# Side-chain substitutions in a minibinder against UPF0122 protein B0D78_07250

The target was UPF0122 protein B0D78_07250 from Pyramidobacter.

Target sequence: MSENEVLERRIQLSRLYDLYGPLLTERQRRVYEMHELDDLSLSEIADDLGISRQGVSDQLQRARDRLDEIETLLGHAESFRRIEEEARAICGGENPQQHAAAIVEACAGRTMNHV

Starting binder: NEDNKILLAMFRKAIPRLKRIMGVKAKKLKAEVSPSGKKAVEEVKDEVFKRLDEILELVEEHLKQ

Here is the predicted structure of the unmutated complex.
């Protein structure tokens, strides 16, 4: 996995959390935020919550897995990301017909629609 | 101006279609979660719908100018 793919994975998780955070358990949200937003170490989080460092690591992984599962079921983050990207290109003065067509395709979901 | 009318018509059809697709997927997920989870799924859907409406408004304002 390239360094660009690692960065893209972290960006993707951030987008998923921004939308789907309410669908995590309270513990998963708290651990995710302390680590990813507040930049606390696993040991610092473990001390704060009164659980083991491995327990924190497990909760982080469960949060990531849950975010991926929700996106597999809903697909809202990718759909919105693509629409936002194309809309910003239109507003920046780029090929509006091409970007509008891309938005229509993105609105059709993950698979191509022939409508 | 005429080209912009065509683009706006495309968006006005596409966004409601996406919302309908998202609503179907949200309904499927709601059937498999607890009552508190159903509320969270609805809140996520409402937030995404709001963000889509904001994007459409931004594009409409740009194309009207």
């Amino acid at each position: 996995m390239s360094e660009n793919e690692v960065l893209e994975r972290r960006i993707q998780l951030s987008r998923l959390y921004d939308l789907y955070g309410p669908l995590l358990t309270e513990r998963q949200r708290r651990v995710y935020e302390m680590h990813e937003l507040d930049d606390l170490s696993l040991s610092e989080i473990a001390d704060d919550l009164g659980i083991s460092r491995q327990g924190v690591s497990d909760q982080l992984q469960r949060a990531r897995d849950r975010l991926d599962e929700i996106e597999t079921l809903l697909g809202h983050a990718e759909s919105f990301r693509r629409i936002e990207e194309e809309a910003r290109a239109i507003c920046g003065g780029e090929n509006p017909q091409q970007h509008a067509a891309a938005i229509v395709e993105a609105c059709a979901g993950r698979t191509m629609n022939h409508v | 101006n005429e080209d912009n009318k065509i683009l706006l018509a495309m968006f006005r059809k596409a966004i409601p279609r996406l919302k309908r697709i998202m609503g179907v997927k949200a309904k499927k997920l709601k059937a498999e979660v607890s009552p508190s989870g159903k509320k969270a799924v609805e809140e996520v859907k409402d937030e995404v719908f709001k963000r889509l409406d904001e994007i459409l408004e931004l594009v409409e304002e740009h194309l009207k100018q």

All structures and changes in binding described here were computed, not measured.

## The faces of the two binder helices

The first variant of the starting binder, Phe11Tyr/Ile55His, was predicted to be severely damaging. In helix 1, Phe11 had rested against the target's Ile90, Ala100 and Ile103, and in helix 2, Ile55 had met the target's Phe80 and Glu84. Both substitutions brought polar groups into largely nonpolar contacts, a plausible cost, but the variant could not be placed reliably on the target.

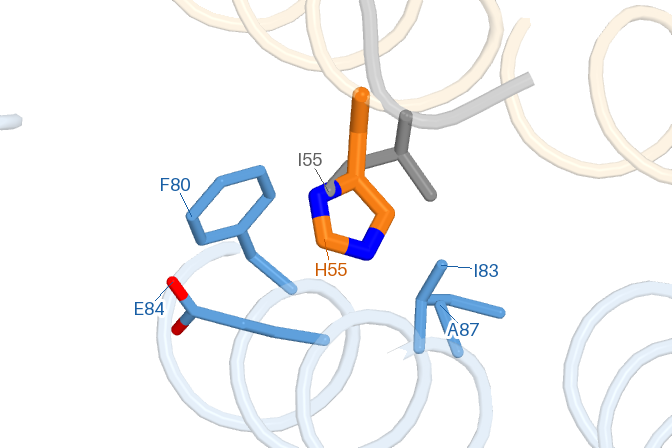
Ile55His near the target's Phe80 and Glu84, with the old side chain in gray, the new one in orange and target residues in blue. Each close-up shows one of several predicted models, with close polar atoms joined by dashes; the text goes by what most predictions agree on, which may be fewer bonds.

Leu29Tyr/Arg51Lys was predicted to diminish binding. Tyr29 kept leucine's contact with the target's Leu74, reached its Leu73 and hydrogen-bonded to its Arg66. Lys51 still lay against the target's Phe80 but lacked arginine's salt bridge to its Asp18, which may have outweighed the tyrosine's additions.

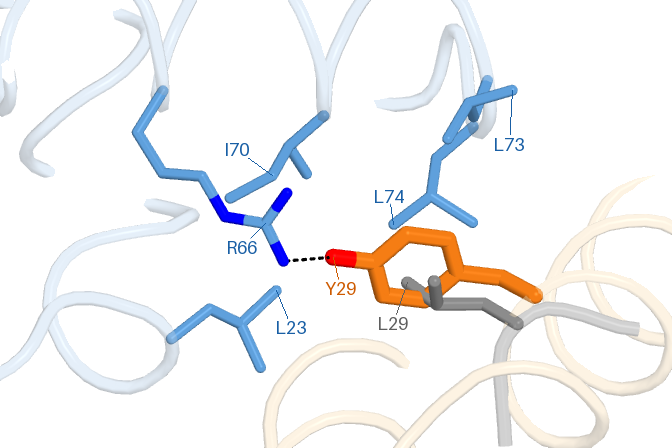
Leu29Tyr beside the target's Arg66, Leu73 and Leu74.

Ala40Leu/Val48Phe gave a predicted loss. Despite its size, Leu40 only grazed the target's Pro22 and Leu23, where alanine had sat snugly. Phe48 kept the target's His76 but traded its Leu19 for Phe80, which the binder's Leu52 stopped touching. The added bulk apparently redistributed the packing without improving it.

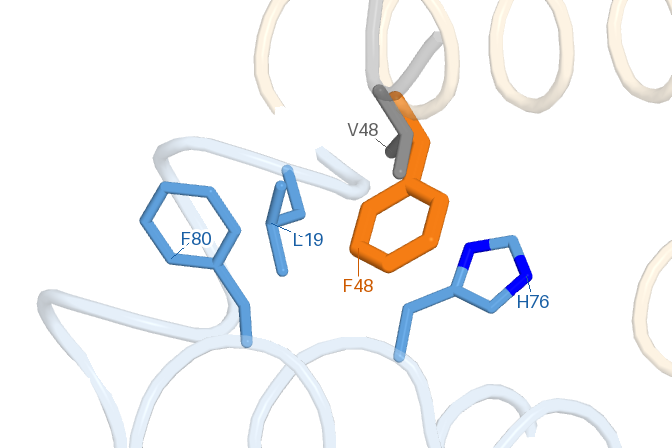
Val48Phe with the target's Leu19, His76 and Phe80.

Arg17Phe/Lys25Trp was predicted to destabilize the complex greatly. Arg17 had leaned on the target's Ala108, and Lys25 on its Leu74. Rigid rings may be poor replacements for these flexible, charged chains, though no dependable model emerged to show why.

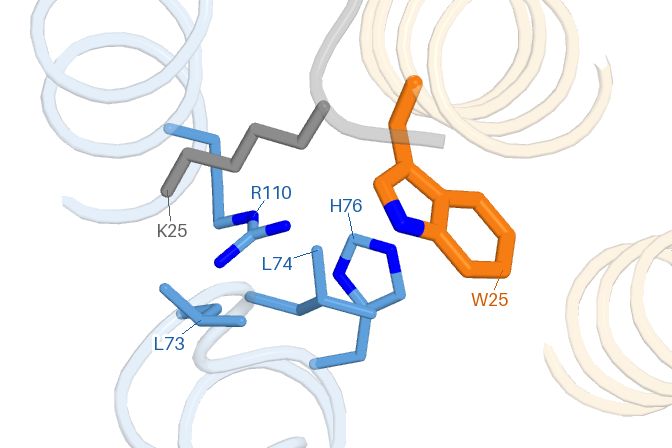
Lys25Trp near the target's Leu73, Leu74 and His76.

## The target's Ile103 and Leu23 patches

Phe11Gln/Ala14Gly was predicted to be damaging. Gln11 held none of phenylalanine's contacts steadily, and Gly14, lacking alanine's methyl group, only skimmed the target's Val104 and Cys107. Contacts shifted along helix 1, with the binder's Leu7 leaving the target's Pro96 and Gln97. The helix had probably lost nonpolar anchorage.

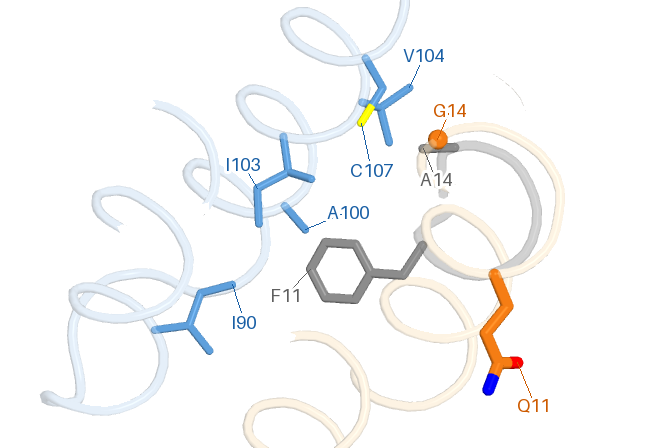
Phe11Gln and Ala14Gly facing the target's Ile90, Ile103, Val104 and Cys107.

A large predicted loss followed Phe11Asp/Arg51Ala. No trustworthy complex was obtained, but aspartate put a charge where a ring had met nonpolar target residues, and alanine could not form the salt bridge to the target's Asp18. Either could have been costly.

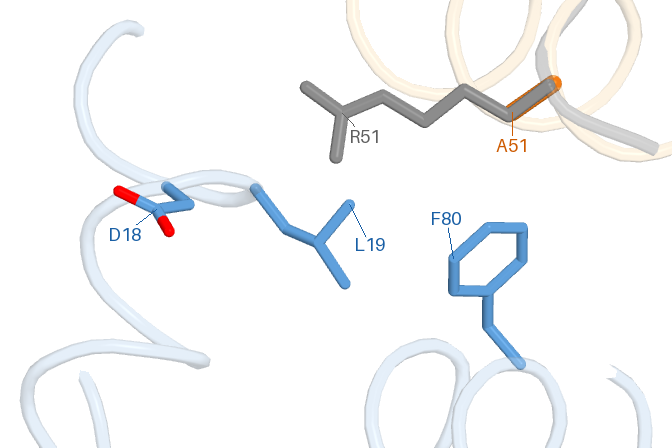
Arg51Ala opposite the target's Asp18, Leu19 and Phe80.

Lys25Arg/Val44His was predicted to diminish binding sharply. Arg25 added a hydrogen bond to the backbone of the target's Leu74. Where valine had touched the target's Tyr20, Pro22 and Leu23, His44 gave up Pro22 and hydrogen-bonded to the target's His76 and Leu19 backbone. However, the binder's Val48 lost those same two partners, so the new bonds may have come at the expense of more useful packing.

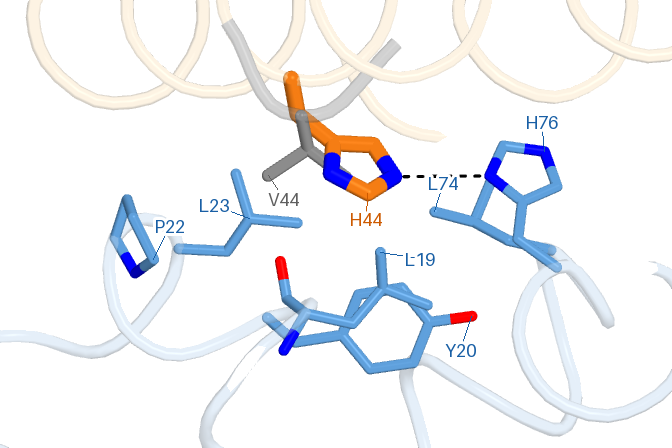
Val44His among the target's Leu19, Tyr20, Leu23 and His76.

For Asp3Glu/Phe11Ala, the prediction was a loss. The longer Glu3 settled against the target's Gln97, which aspartate had hardly reached, but Ala11 made no lasting contact. Removing the large nonpolar side chain seemed the likelier cause, and the starting binder remained the template.

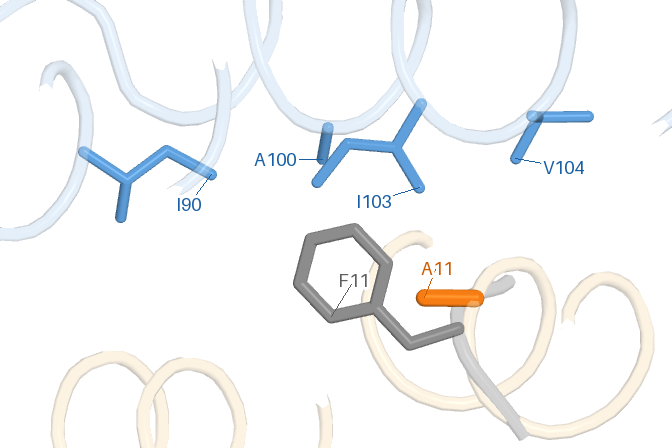
Phe11Ala facing the target's Ile90, Ala100 and Ile103.

## Around the target's Cys91 and Cys107

Ala40Gly/Leu58Met was predicted to boost binding. Gly40 gave up most of alanine's contact with the target's Pro22 and Leu23. Met58 kept leucine's contact with the target's Cys91 and extended to its Ala87, while the binder's Leu18 gained the target's Ile83. Methionine's longer, flexible chain may have fitted better, although neither substitution was tested alone. This variant became the template.

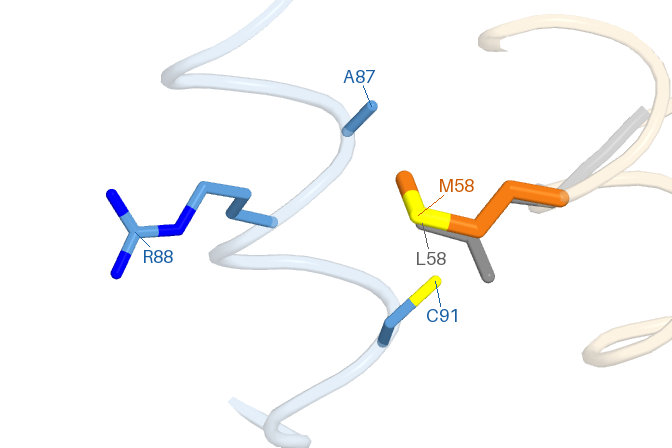
Leu58Met beside the target's Ala87, Arg88 and Cys91.

Ala14Val/Leu29Trp was predicted to be highly damaging. In the template, Ala14 sat against the target's Cys107 and Leu29 against its Leu74. Branched valine suits a helix less well than alanine, and either larger residue might have crowded the interface, but the modelled arrangement was too uncertain to tell.

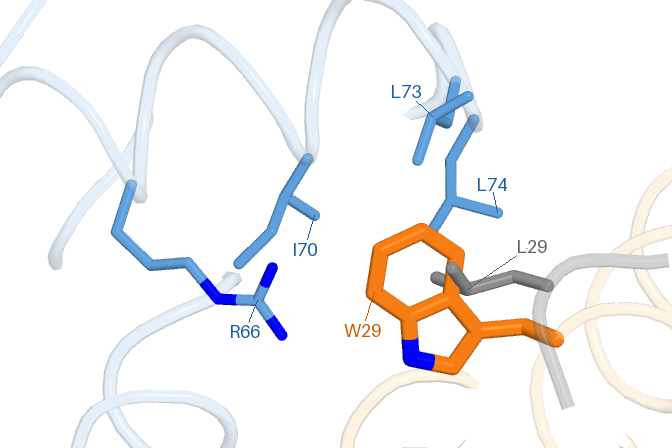
Ala14Val's companion substitution, Leu29Trp, near the target's Arg66, Leu73 and Leu74.

Phe11Met/His62Tyr was predicted to be advantageous. Of phenylalanine's target partners in the template, Ala87, Ile90 and Ile103, Met11 kept only Ile103. Tyr62 gave up histidine's hydrogen bond to the backbone of the target's Ile90 and lay against both Ile90 and Cys91. The binder's Val59 and Leu63 also closed onto that isoleucine. Helix 2 seemed to take over the surface vacated by phenylalanine, while position 11 stayed nonpolar. Both substitutions joined the template.

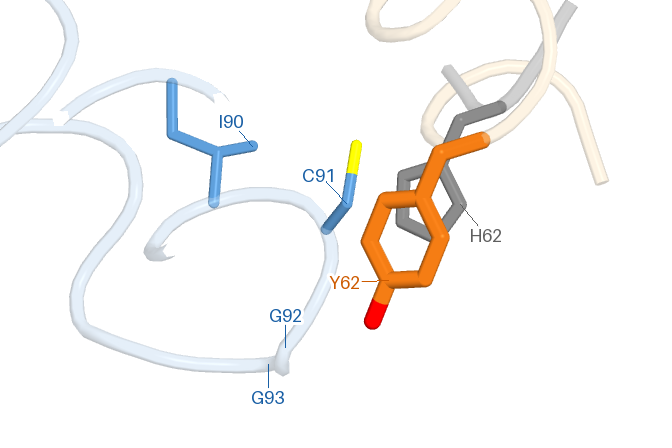
His62Tyr next to the target's Ile90, Cys91 and Gly92.

## The surface around the target's Asp18 and Leu19

Gly37Leu/Val48His was predicted to be tolerated, with binding essentially unchanged. Leu37, like glycine, only brushed the target. His48 kept valine's contacts with the target's Leu19 and His76, hydrogen-bonded to both (Leu19 through its backbone) and reached the target's Tyr20 and Phe80. The binder's Val44 and Leu52 lost some packing, perhaps cancelling the benefit. The template was kept.

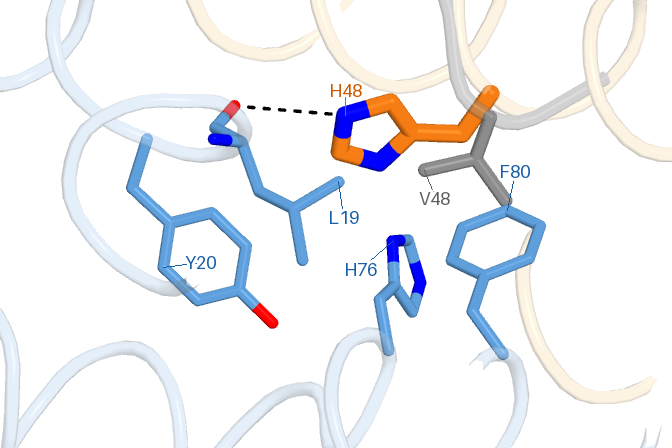
Val48His among the target's Leu19, Tyr20, His76 and Phe80.

Glu2Lys/Glu47Met was predicted to destabilize the complex. Binder position 2 had no steady partner before or after. Met47 engaged the target's Leu19, which glutamate had scarcely met, but the binder's Val48 lost it. This exchange did not clearly explain the outcome.

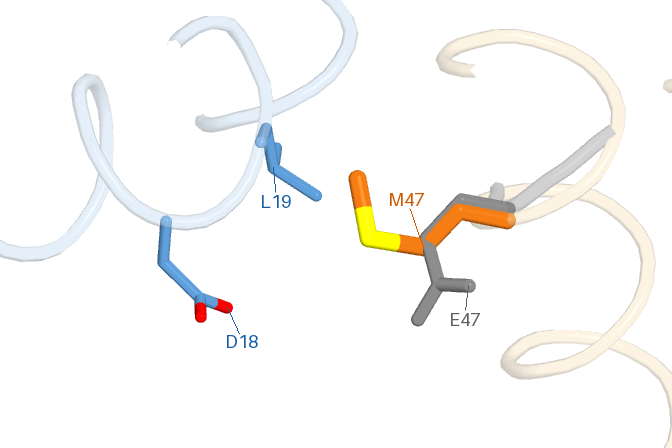
Glu47Met beside the target's Asp18 and Leu19.

Leu18Gln/Val48Asn brought a steep predicted loss and no credible binding arrangement. The binder's Leu18 had touched the target's Cys107, and Val48 its Leu19 and His76. Amides may have covered these surfaces poorly. Since histidine had been tolerated at 48, polarity alone was an unlikely explanation there.

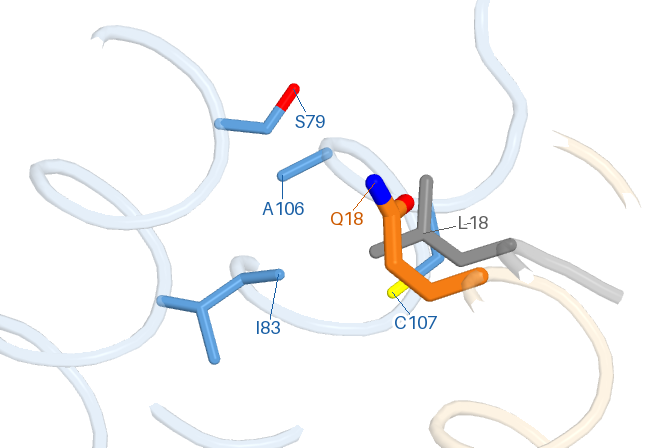
Leu18Gln near the target's Ile83, Ala106 and Cys107.

Predicted binding diminished with Ala9Glu/Glu47Lys. Binder position 9 stayed clear of the target. Lys47 hydrogen-bonded to the backbone of the target's Asp18 and lay on its Leu19, which the binder's Val44 lost. As with methionine, reaching Leu19 from position 47 may simply have displaced a neighbor.

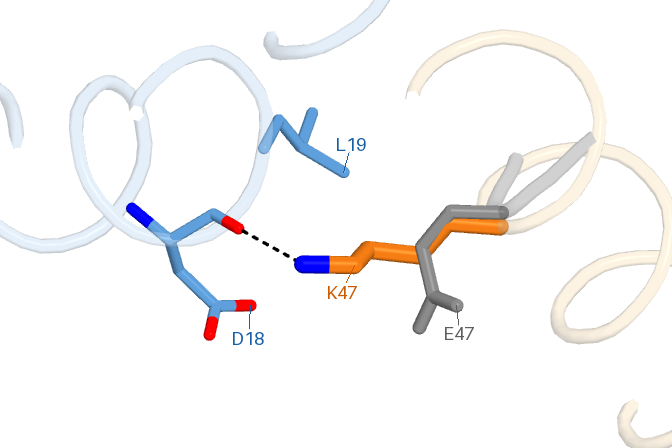
Glu47Lys with the target's Asp18 and Leu19.

Arg51Tyr/Leu52Asp was predicted to be very damaging. Tyrosine could not replace the salt bridge to the target's Asp18, and aspartate put a charge where leucine had met the target's Phe80 and Ile83. Both were plausible causes, but the variant's placement remained unresolved.

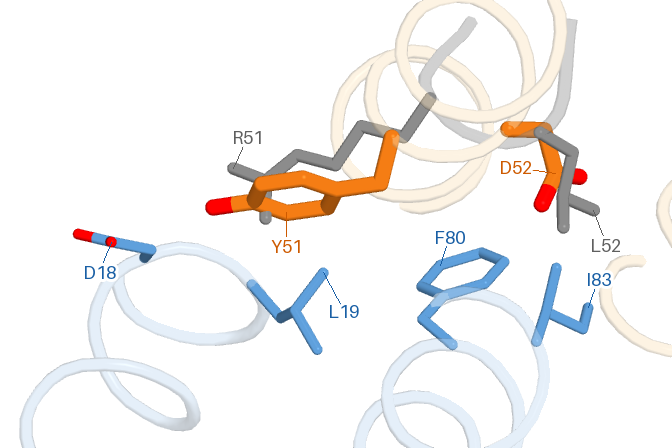
Arg51Tyr and Leu52Asp opposite the target's Asp18, Phe80 and Ile83.

## The edges at the target's Leu23 and Gln97

Met22Leu/Val41Trp produced a large predicted loss. The binder's Met22 had contacted the target's His76, and Val41 its Leu23. Tryptophan may have been too bulky, or leucine the wrong shape; without a reliable structure, the cause stayed open.

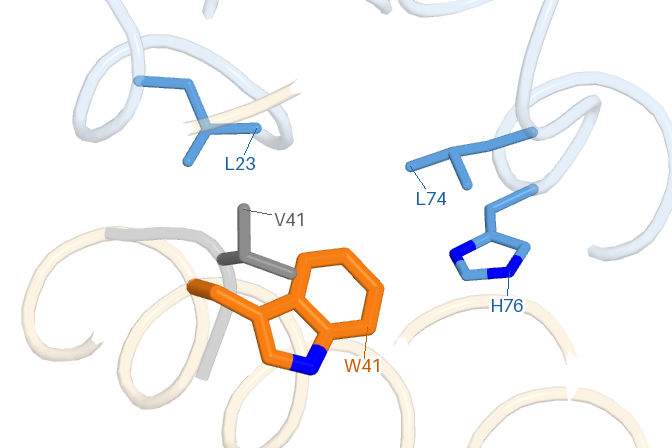
Val41Trp near the target's Leu23, Leu74 and His76.

Asp3Glu/Leu7Ala gave a predicted gain. Glu3 again settled on the target's Gln97. Ala7 kept the target's Pro96 but released its Gln97 and Ala100, while the binder's Ile6 gained Gln97 and Met10 gained the target's Ala100 and Ala101. The smaller side chain may have let its neighbors approach, though the two substitutions were not separated. Both were kept.

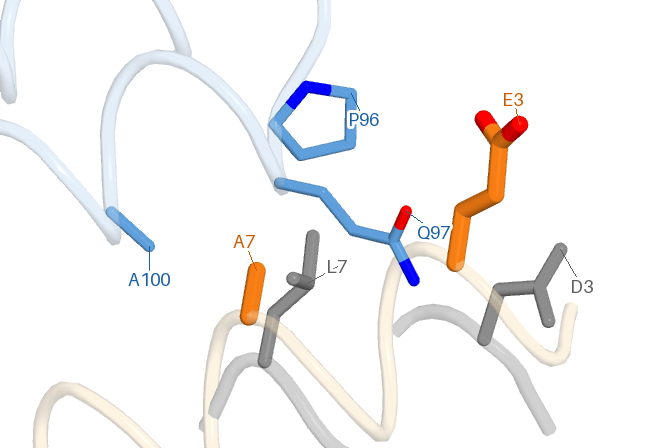
Leu7Ala and Asp3Glu beside the target's Pro96, Gln97 and Ala100.

## The complete interface

That variant was the best overall, carrying Asp3Glu/Leu7Ala/Phe11Met/Ala40Gly/Leu58Met/His62Tyr. It was predicted to bind far better than the starting binder, with a confidently modelled interface.

Final binder: NEENKIALAMMRKAIPRLKRIMGVKAKKLKAEVSPSGKKGVEEVKDEVFKRLDEILEMVEEYLKQ

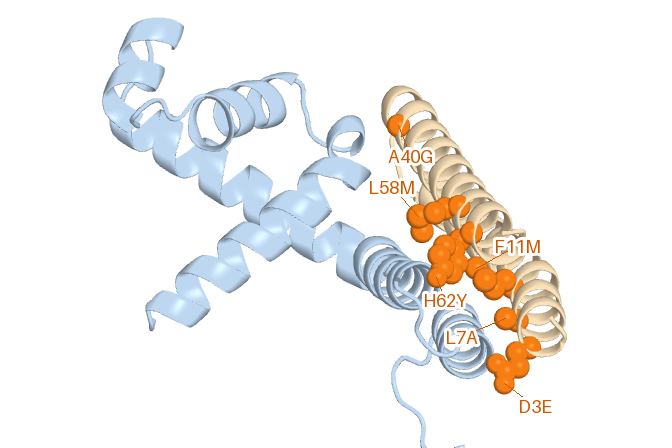
The final complex, with the target in pale blue, the binder in pale orange and side chains that differ from the start as orange spheres.

The predictions favored a mostly nonpolar face on both binder helices, although every inference came from paired substitutions. On helix 1, this meant Met10, a sizeable nonpolar residue at 11, a small Ala14 and Leu18 along the target's Ala100 to Cys107 surface. Glu3 with a small residue at 7 suited the target's Pro96 and Gln97, while Met22, Lys25 and Leu29 covered its Leu74 and His76.

On helix 2, the models favored a small residue at 40 and compact valines at 41, 44 and 48 against the target's Leu19 to Leu23 stretch, with histidine tolerated at 48. Arg51 supplied the salt bridge to the target's Asp18, and every variant replacing it lost predicted binding. Leu52 and Ile55 covered the target's Phe80, and Met58, Val59, Tyr62 and Leu63 gathered around its Ala87, Ile90 and Cys91.

The predictions argued against polar or tiny residues at binder position 11, charge at 52, tryptophan at 25, 29 or 41, and new contacts or hydrogen bonds that merely displaced a neighbor's packing.